How can a helical binder grip a patch of strands and loops where greasy side chains lie among charges and exposed backbone? It has to cover the nonpolar surface without depriving polar groups of their partners. That is the problem posed by this site on a DUF2158 domain-containing protein.

Target sequence: MSKSARKPIFKIGDIVYLVSGGPAMAVQEPLINTYNEFTGDYYCQWFSGRKHERARFPEESLTATNPKP

Starting minibinder, 91 residues: NNSDDSAAGYRRRVLLNLRIARDAFRDPGAPREDIVITLRFIVRLARKSPDRRFARRAVTGTRRIIAALESGRESDAAVTRELRRLIRALA

Computed backbone of the complex, before any changes:
């Protein structure tokens, strides 16, 4: 663990979007592997109409700015 | 700034997430259990704020709404009004 580890750029409660566009999503948590390292993925949650959805997304697919305002 | 660890950052994120829950609940909305999932997340988020007064108000207010949803004794209209009131109080 003395190596430079990848660090998450998003925090719990941040509102993010897929870079391709989509609904506002809330970051629930960065994913940590069995070695306590950030995997580069986040669980995010959102509502699709009336249904609560949760899914895993790679950091590279997420942006803090709505790409299709 | 959505992502900072300041009191203002947490206030902004808590309010944004509460507004999302309000909107999801209001219009032939998410089942109550789905709203409760989101509100429990908001309690966790609010507890991280360095502003202890804000955190206490946000946690208490959000937990009150969770209890109202789970009890079944309050109408959707009443819960919606409580959500709006909480958002205004925390703004």
């Amino acid at each position: 663990m003395s190596k430079s580890a990848r660090k998450p750029i998003f925090k719990i409660g941040d509102i993010v979007y897929l870079v391709s566009g989509g609904p506002a999503m809330a970051v629930q948590e960065p994913l940590i592997n069995t070695y306590n390292e950030f995997t580069g993925d986040y669980y995010c949650q959102w509502f699709s109409g009336r249904k609560h959805e949760r899914a895993r997304f790679p950091e590279e697919s997420l942006t803090a700015t709505n790409p299709k305002p | 700034n959505n992502s900072d660890d300041s009191a203002a950052g947490y206030r902004r994120r808590v309010l944004l997430n509460l507004r999302i829950a309000r909107d999801a609940f209001r219009d032939p909305g998410a089942p109550r259990e789905d709203i409760v999932i989101t509100l429990r997340f908001i309690v966790r988020l609010a507890r991280k704020s360095p502003d202890r007064r804000f955190a206490r108000r946000a946690v208490t207010g959000t937990r009150r709404i969770i209890a109202a949803l789970e009890s079944g004794r309050e109408s959707d209209a009443a819960v919606t009004r409580e959500l709006r009131r909480l958002i205004r109080a925390l703004a």

Every structure and outcome here is a computed prediction, untested by experiment.

At the start, the binder's first two helices lie across the site. Its Phe41, Leu45 and Lys48 gather around target Ile12, while its Ile20, Ala24, Ala30, Ile35 and Thr38 surround target Phe47. Each step mutates the template, meaning the best binder so far, and is judged against it.

## Step 1: Position 41

Q: What does tryptophan in place of Phe41 do in helix 2?

A: Predicted affinity decreases. Phenylalanine rests against target Ile12, Gly13, Gln28 and Gln45. The larger ring may not fit there, though the mutant's placement is uncertain.

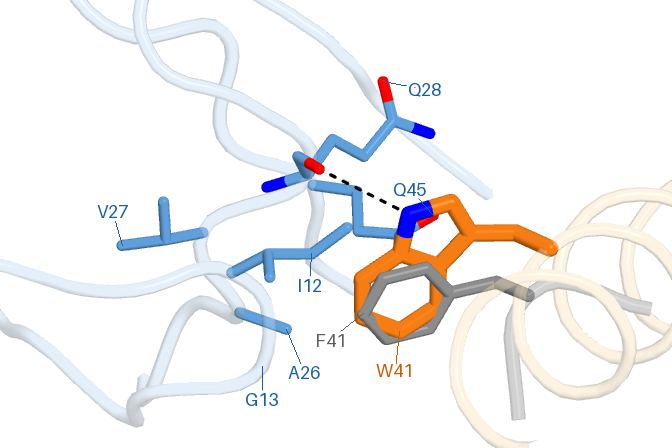
Tryptophan (new, orange) in place of Phe41 (old, gray), near target Ile12, Gln28 and Gln45 (blue). Each close-up shows one of several predicted models, with close polar atoms joined by dashes; the description keeps to bonds found in a majority of the models.

## Step 2: Position 30

Q: And tyrosine in place of Ala30, in the loop between these helices?

A: The predicted effect is strongly negative. Alanine sits against target Phe47 and Arg50, perhaps leaving no room for a ring, but no reliable structure confirms this.

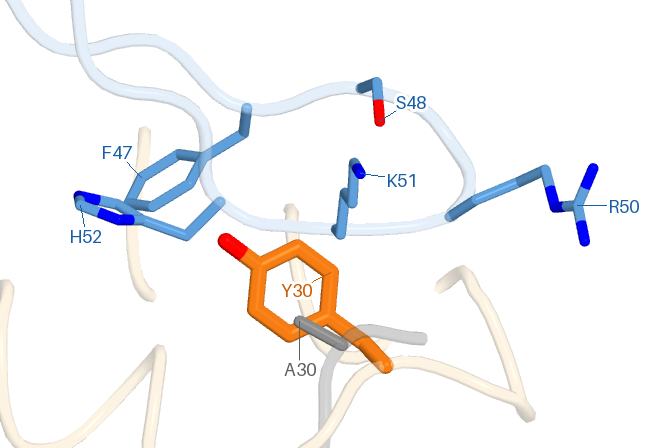
Tyrosine in place of Ala30, near target Phe47 and Arg50.

## Step 3: Positions 5, 17 and 48

Q: What follows from arginine in place of Asp5, histidine in place of Asn17 and tryptophan in place of Lys48?

A: Binding is far less likely, by the model, and the pose is unresolved. In the template, Asp5 forms a salt bridge with target Lys11, Asn17 hydrogen-bonds to the backbone of target Gly13, and Lys48 touches target Ile12. Repulsion from the new arginine is one possible cause.

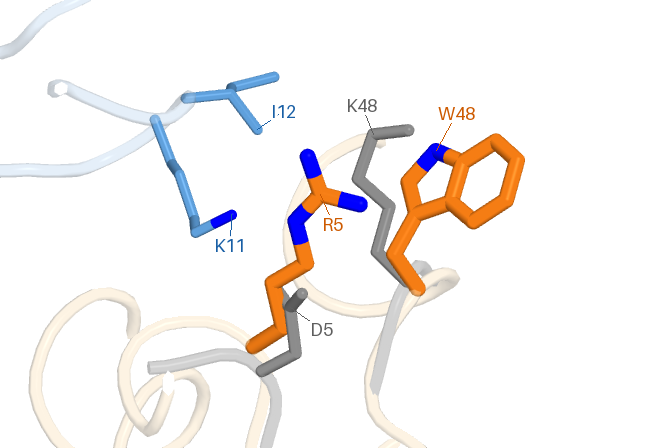
Tryptophan at 48 and arginine at 5, overlaid on the template's pose near target Lys11 and Ile12.

## Step 4: Position 3

Q: How does glutamate in place of Ser3 fare in the opening loop?

A: The predicted effect is neutral, so the template stays. Serine only grazes target Lys11 and Asp14, and glutamate finds no lasting partner.

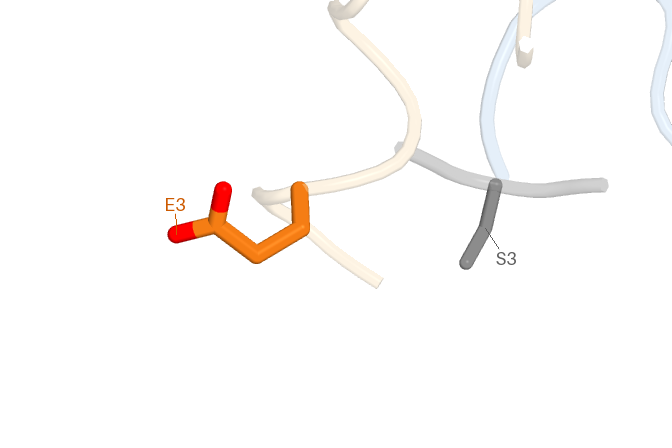
Glutamate in place of Ser3, with the old binder overlaid on the new pose.

## Step 5: Positions 13, 30 and 37

Q: What about leucine in place of Arg13, glycine in place of Ala30 and methionine in place of Ile37?

A: Predicted affinity decreases sharply. Arg13 hydrogen-bonds to the backbone of target Ile12 and pairs with target Asp14; leucine's side chain can do neither. Packing of Ala30 on target Phe47 and Ile37 on target His52 may also suffer, but the mutant cannot be placed reliably.

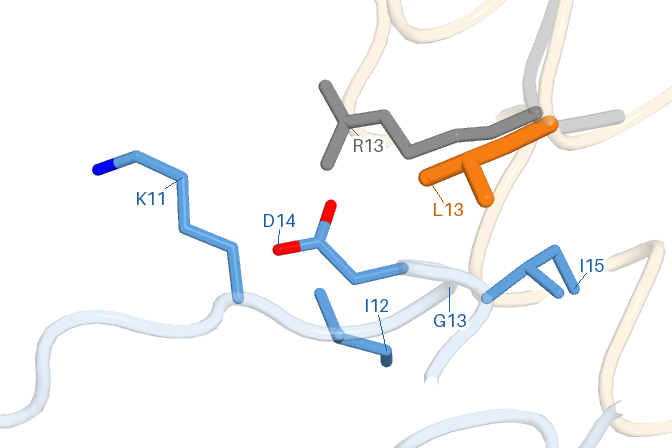
Leucine at 13, overlaid on the template's pose near target Ile12 and Asp14.

## Step 6: Position 29

Q: What happens with asparagine in place of loop residue Gly29?

A: The design is inferior by the score, with an uncertain pose. Glycine hardly reaches target Arg50, so contacts explain little. The loop may need its backbone freedom.

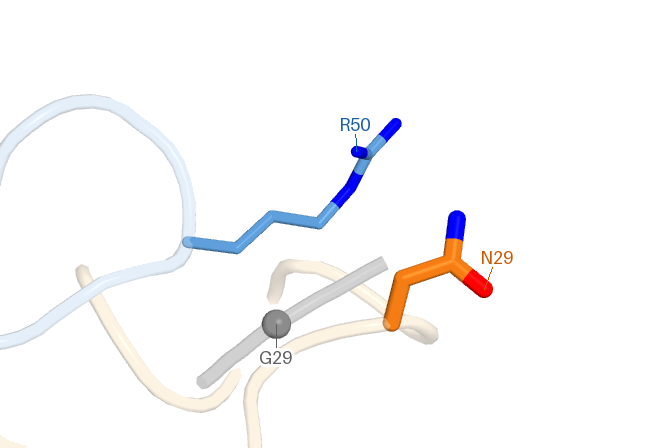
Asparagine in place of Gly29, near target Arg50.

## Step 7: Positions 13, 29 and 41

Q: And valine in place of Arg13, leucine in place of Gly29 and isoleucine in place of Phe41?

A: They are predicted to destabilize the complex greatly. Arginine's polar bonds, glycine's flexibility and the ring against target Ile12 all go together. No dependable structure emerges, and their shares cannot be separated.

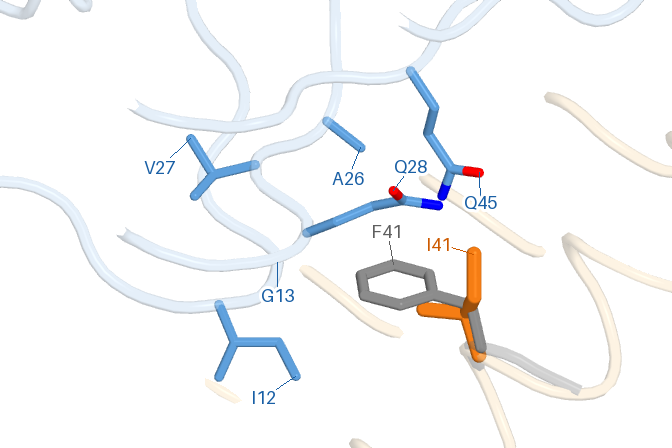
Isoleucine at 41, overlaid on the template's pose near target Ile12, Gln28 and Gln45.

## Step 8: Positions 5, 13 and 45

Q: What comes of serine in place of Asp5, with glutamate in place of both Arg13 and Leu45?

A: The result is far inferior by the score. Both original salt bridges lose their binder partners. Acids would plausibly face target Asp14 and nonpolar Ile12, which Leu45 normally covers, although the actual arrangement is unclear.

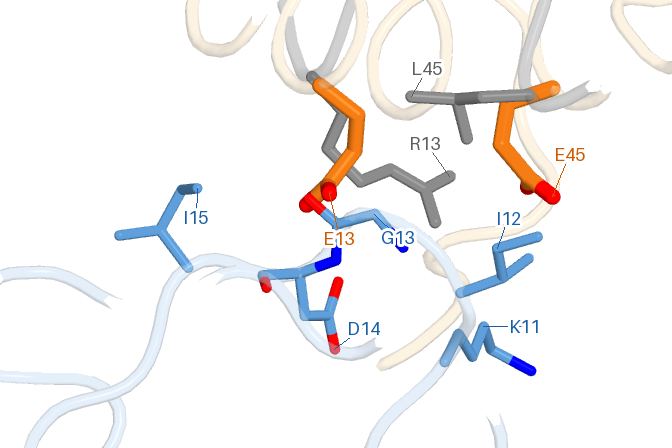
Glutamates at 13 and 45, overlaid on the template's pose near target Ile12 and Asp14.

## Step 9: Position 35

Q: What does valine in place of Ile35 do in helix 2?

A: Predicted affinity increases, and this becomes the template. Valine gives up isoleucine's contact with target Phe47, while binder Pro31 now meets target Arg50. The shorter side chain may let the neighboring loop settle.

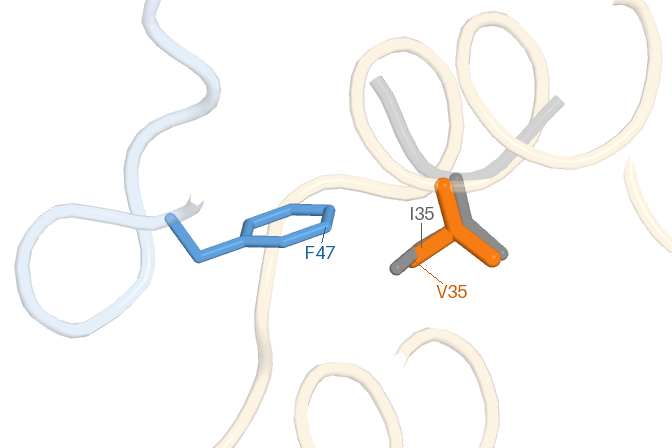
Valine in place of Ile35, near target Phe47.

## Step 10: Position 38

Q: And tyrosine in place of Thr38, one turn along?

A: The predicted effect is positive, and tyrosine is kept. Threonine touches only target Phe47, whereas tyrosine also reaches Ala26 and Gln45. More nonpolar surface here may outweigh the loosened contact between binder Leu16 and target Ile15.

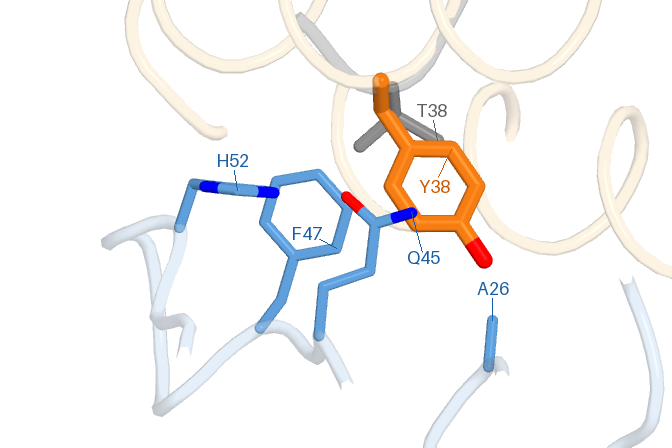
Tyrosine in place of Thr38, near target Ala26, Gln45 and Phe47.

## Step 11: Position 13

Q: How does leucine in place of Arg13, in helix 1, fare alone?

A: This design is less likely to bind, by the model. Leucine still touches target Gly13 but loses the backbone bond to Ile12 and the salt bridge to Asp14. Binder Asp5 also loses its bridge to target Lys11. Arginine's polar end appears to matter.

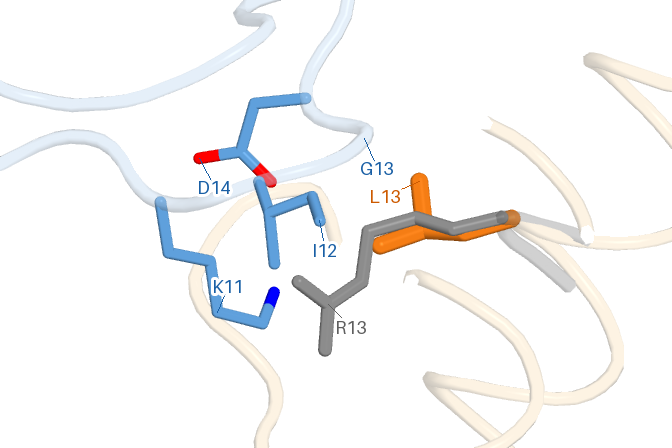
Leucine in place of Arg13, near target Ile12, Gly13 and Asp14.

## Step 12: Position 38

Q: What about valine in place of Tyr38?

A: Predicted affinity is about unchanged, and tyrosine stays. Like threonine, valine touches only target Phe47, yet it matches tyrosine. The earlier gain may therefore owe less to reach than to replacing threonine's hydroxyl with nonpolar carbon.

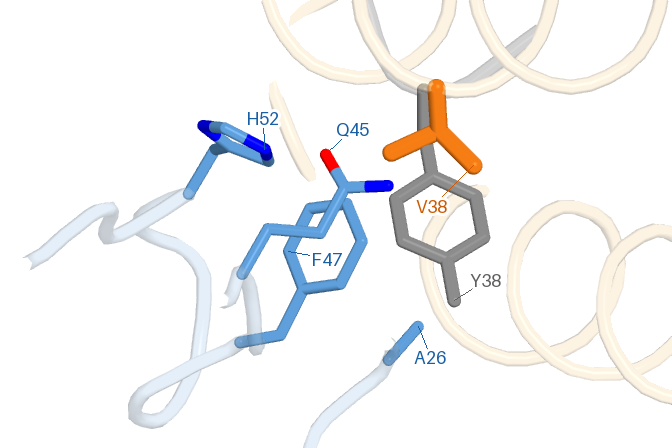
Valine in place of Tyr38, near target Ala26, Gln45 and Phe47.

## Step 13: Positions 16, 38 and 70

Q: What if glutamate in place of Leu16 and arginine in place of Glu70 accompany valine in place of Tyr38?

A: The design is level by the score and is not kept. Glutamate lies against target Ile15, which leucine only skims here. Valine again meets target Phe47, and position 70, in helix 3, has no stable target contact either way.

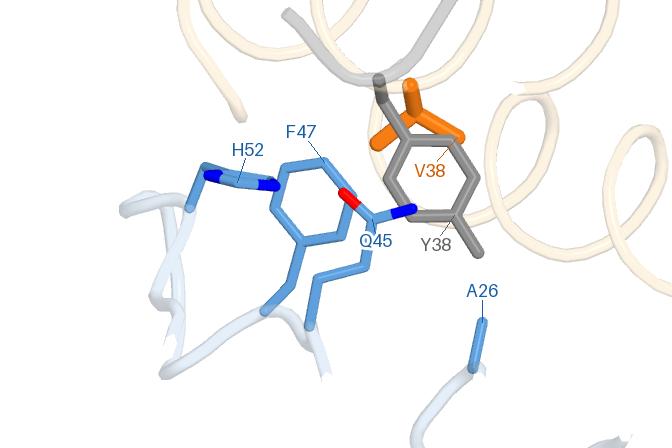
Valine in place of Tyr38, near target Phe47 and His52.

## Step 14: Positions 30, 31 and 45

Q: What follows from tyrosine in place of Ala30, alanine in place of Pro31 and isoleucine in place of Leu45?

A: Predicted affinity decreases steeply. Position 45 still covers target Ile12 and Gly13, and position 31 still brushes target Arg50, but tyrosine loses alanine's contacts with target Phe47 and Arg50. Given step 2, tyrosine is the likeliest cause.

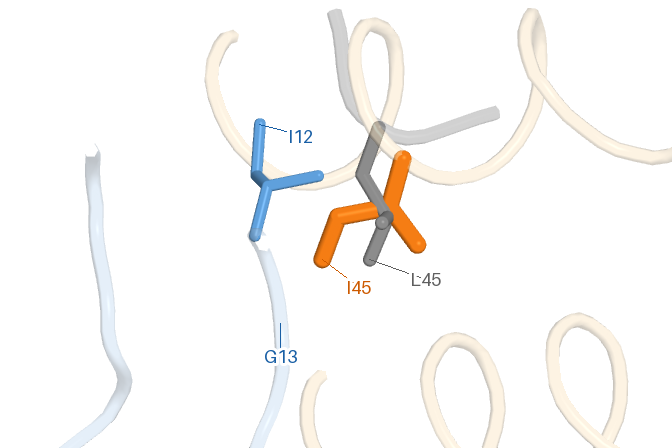
Isoleucine in place of Leu45, near target Ile12 and Gly13.

## Step 15: Positions 30, 34 and 38

Q: And glutamate in place of Ala30, leucine in place of Asp34 and valine in place of Tyr38?

A: The predicted effect is heavily negative. Position 30 loses target Arg50. Leucine touches target Phe47, Lys51 and His52 but forfeits aspartate's hydrogen bond to the His52 backbone. Since valine alone is neutral, suspicion falls on the other two.

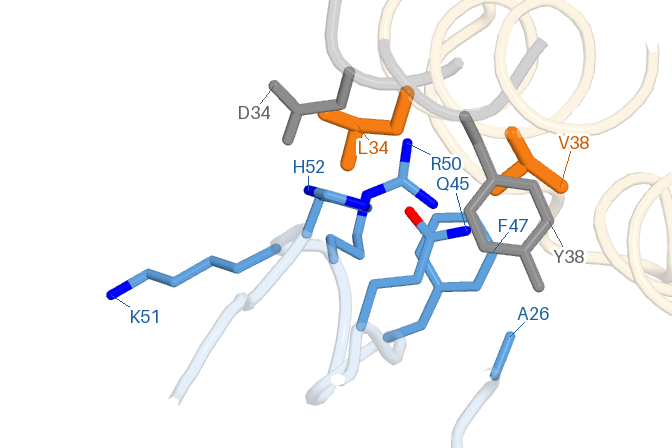
Leucine at 34 and valine at 38, near target Phe47, Lys51 and His52.

## Step 16: Position 48

Q: What does arginine in place of Lys48 do in helix 2?

A: Predicted affinity holds steady, and lysine stays. Both lean on target Ile12, probably through their carbon stems.

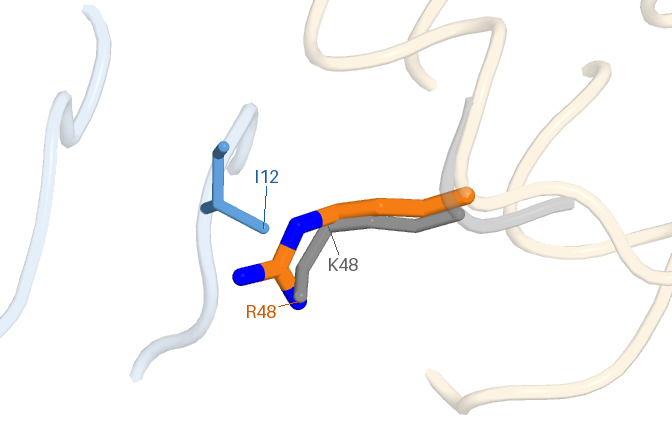
Arginine in place of Lys48, near target Ile12.

## Step 17: Positions 20, 28 and 34

Q: What comes of arginine in place of Ile20, glutamine in place of Pro28 and serine in place of Asp34?

A: They are predicted to stabilize the complex, and all enter the template. Position 20 leaves target Phe47 for Ile15 and Ala24, hydrogen-bonding to the latter's backbone. Glutamine bonds to the backbone of target Gly49, whereas proline only grazes Arg50. These bonds may offset serine's loss of the bond to target His52, though no mutation is tested alone.

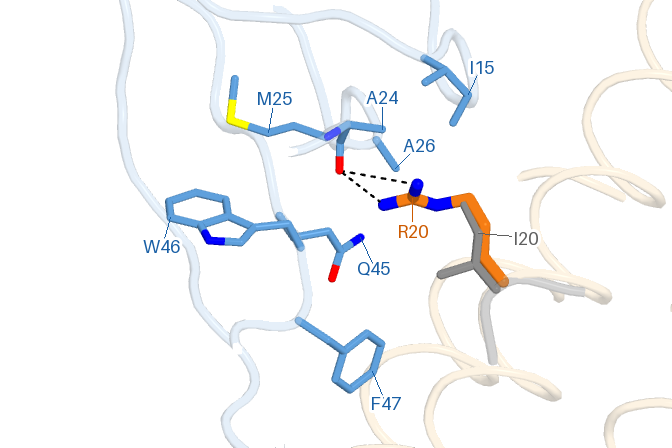
Arginine in place of Ile20, near target Ile15, Ala24 and Phe47.

## Step 18: Position 16

Q: How does glutamate in place of Leu16, in helix 1, fare alone?

A: The predicted effect is negligible, and leucine remains. Either residue contacts target Ile15, suggesting a position exposed enough to tolerate charge.

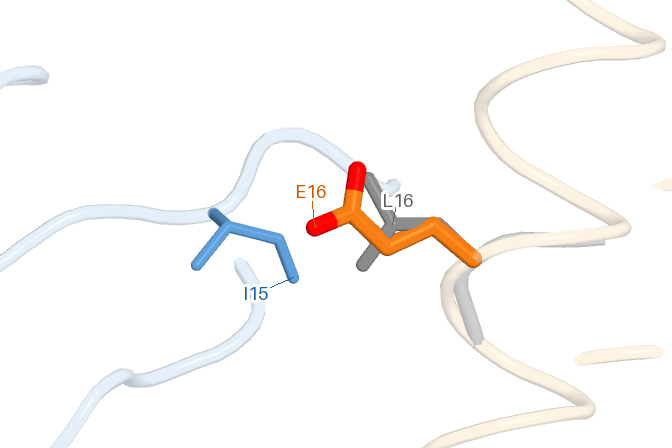
Glutamate in place of Leu16, near target Ile15.

## Step 19: Positions 4, 31 and 48

Q: What about alanine in place of Asp4, glycine in place of Pro31 and leucine in place of Lys48?

A: The design is superior by the score and becomes the template. Positions 4 and 48 keep their respective target partners, Lys11 and Ile12. Glycine trades proline's packing on target Arg50 for a bond between backbones, and binder Ser34 also bonds to that backbone, while binder Gln28 loses its bond. A closer loop fit may contribute, but the credit cannot be divided.

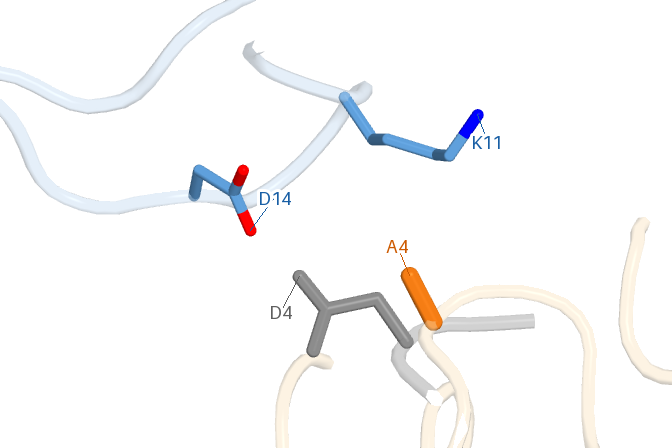
Alanine in place of Asp4, near target Lys11 and Asp14.

## What the predictions favor

The design from step 19 is the best overall, far superior to the start by the score, with a confidently predicted interface.

Final sequence: NNSADSAAGYRRRVLLNLRRARDAFRDQGAGRESVVIYLRFIVRLARLSPDRRFARRAVTGTRRIIAALESGRESDAAVTRELRRLIRALA

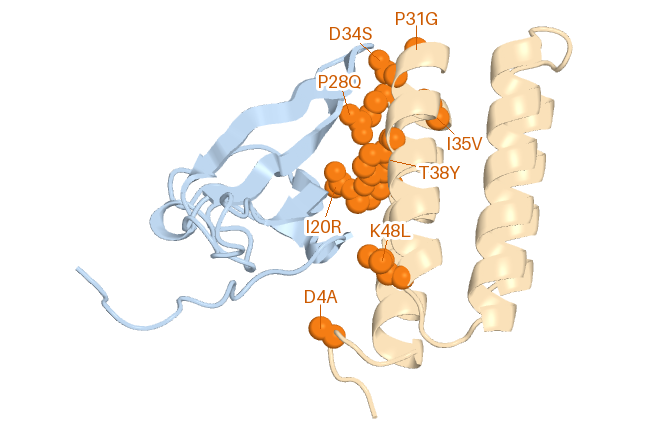
The final complex, with the target pale blue, the binder pale orange and side chains that differ from the start as orange spheres.

The predictions favor nonpolar cover for two target residues. Binder Phe41, Leu45 and Leu48 cover Ile12, while binder Ala24, Ala30 and Tyr38 cover Phe47. Valine serves about as well at 38.

Around these patches, they favor hydrogen bonds to the target's backbone, supplied by binder Arg13, Asn17, Arg20, Gly31 and Ser34, along with an acid at position 5 facing target Lys11. Binder positions 3, 16 and 48 tolerate some variety.

By the model, the things to avoid in the binder are removing Arg13, enlarging Phe41 to tryptophan, and putting larger side chains at Gly29 or Ala30, where the loop passes target Arg50.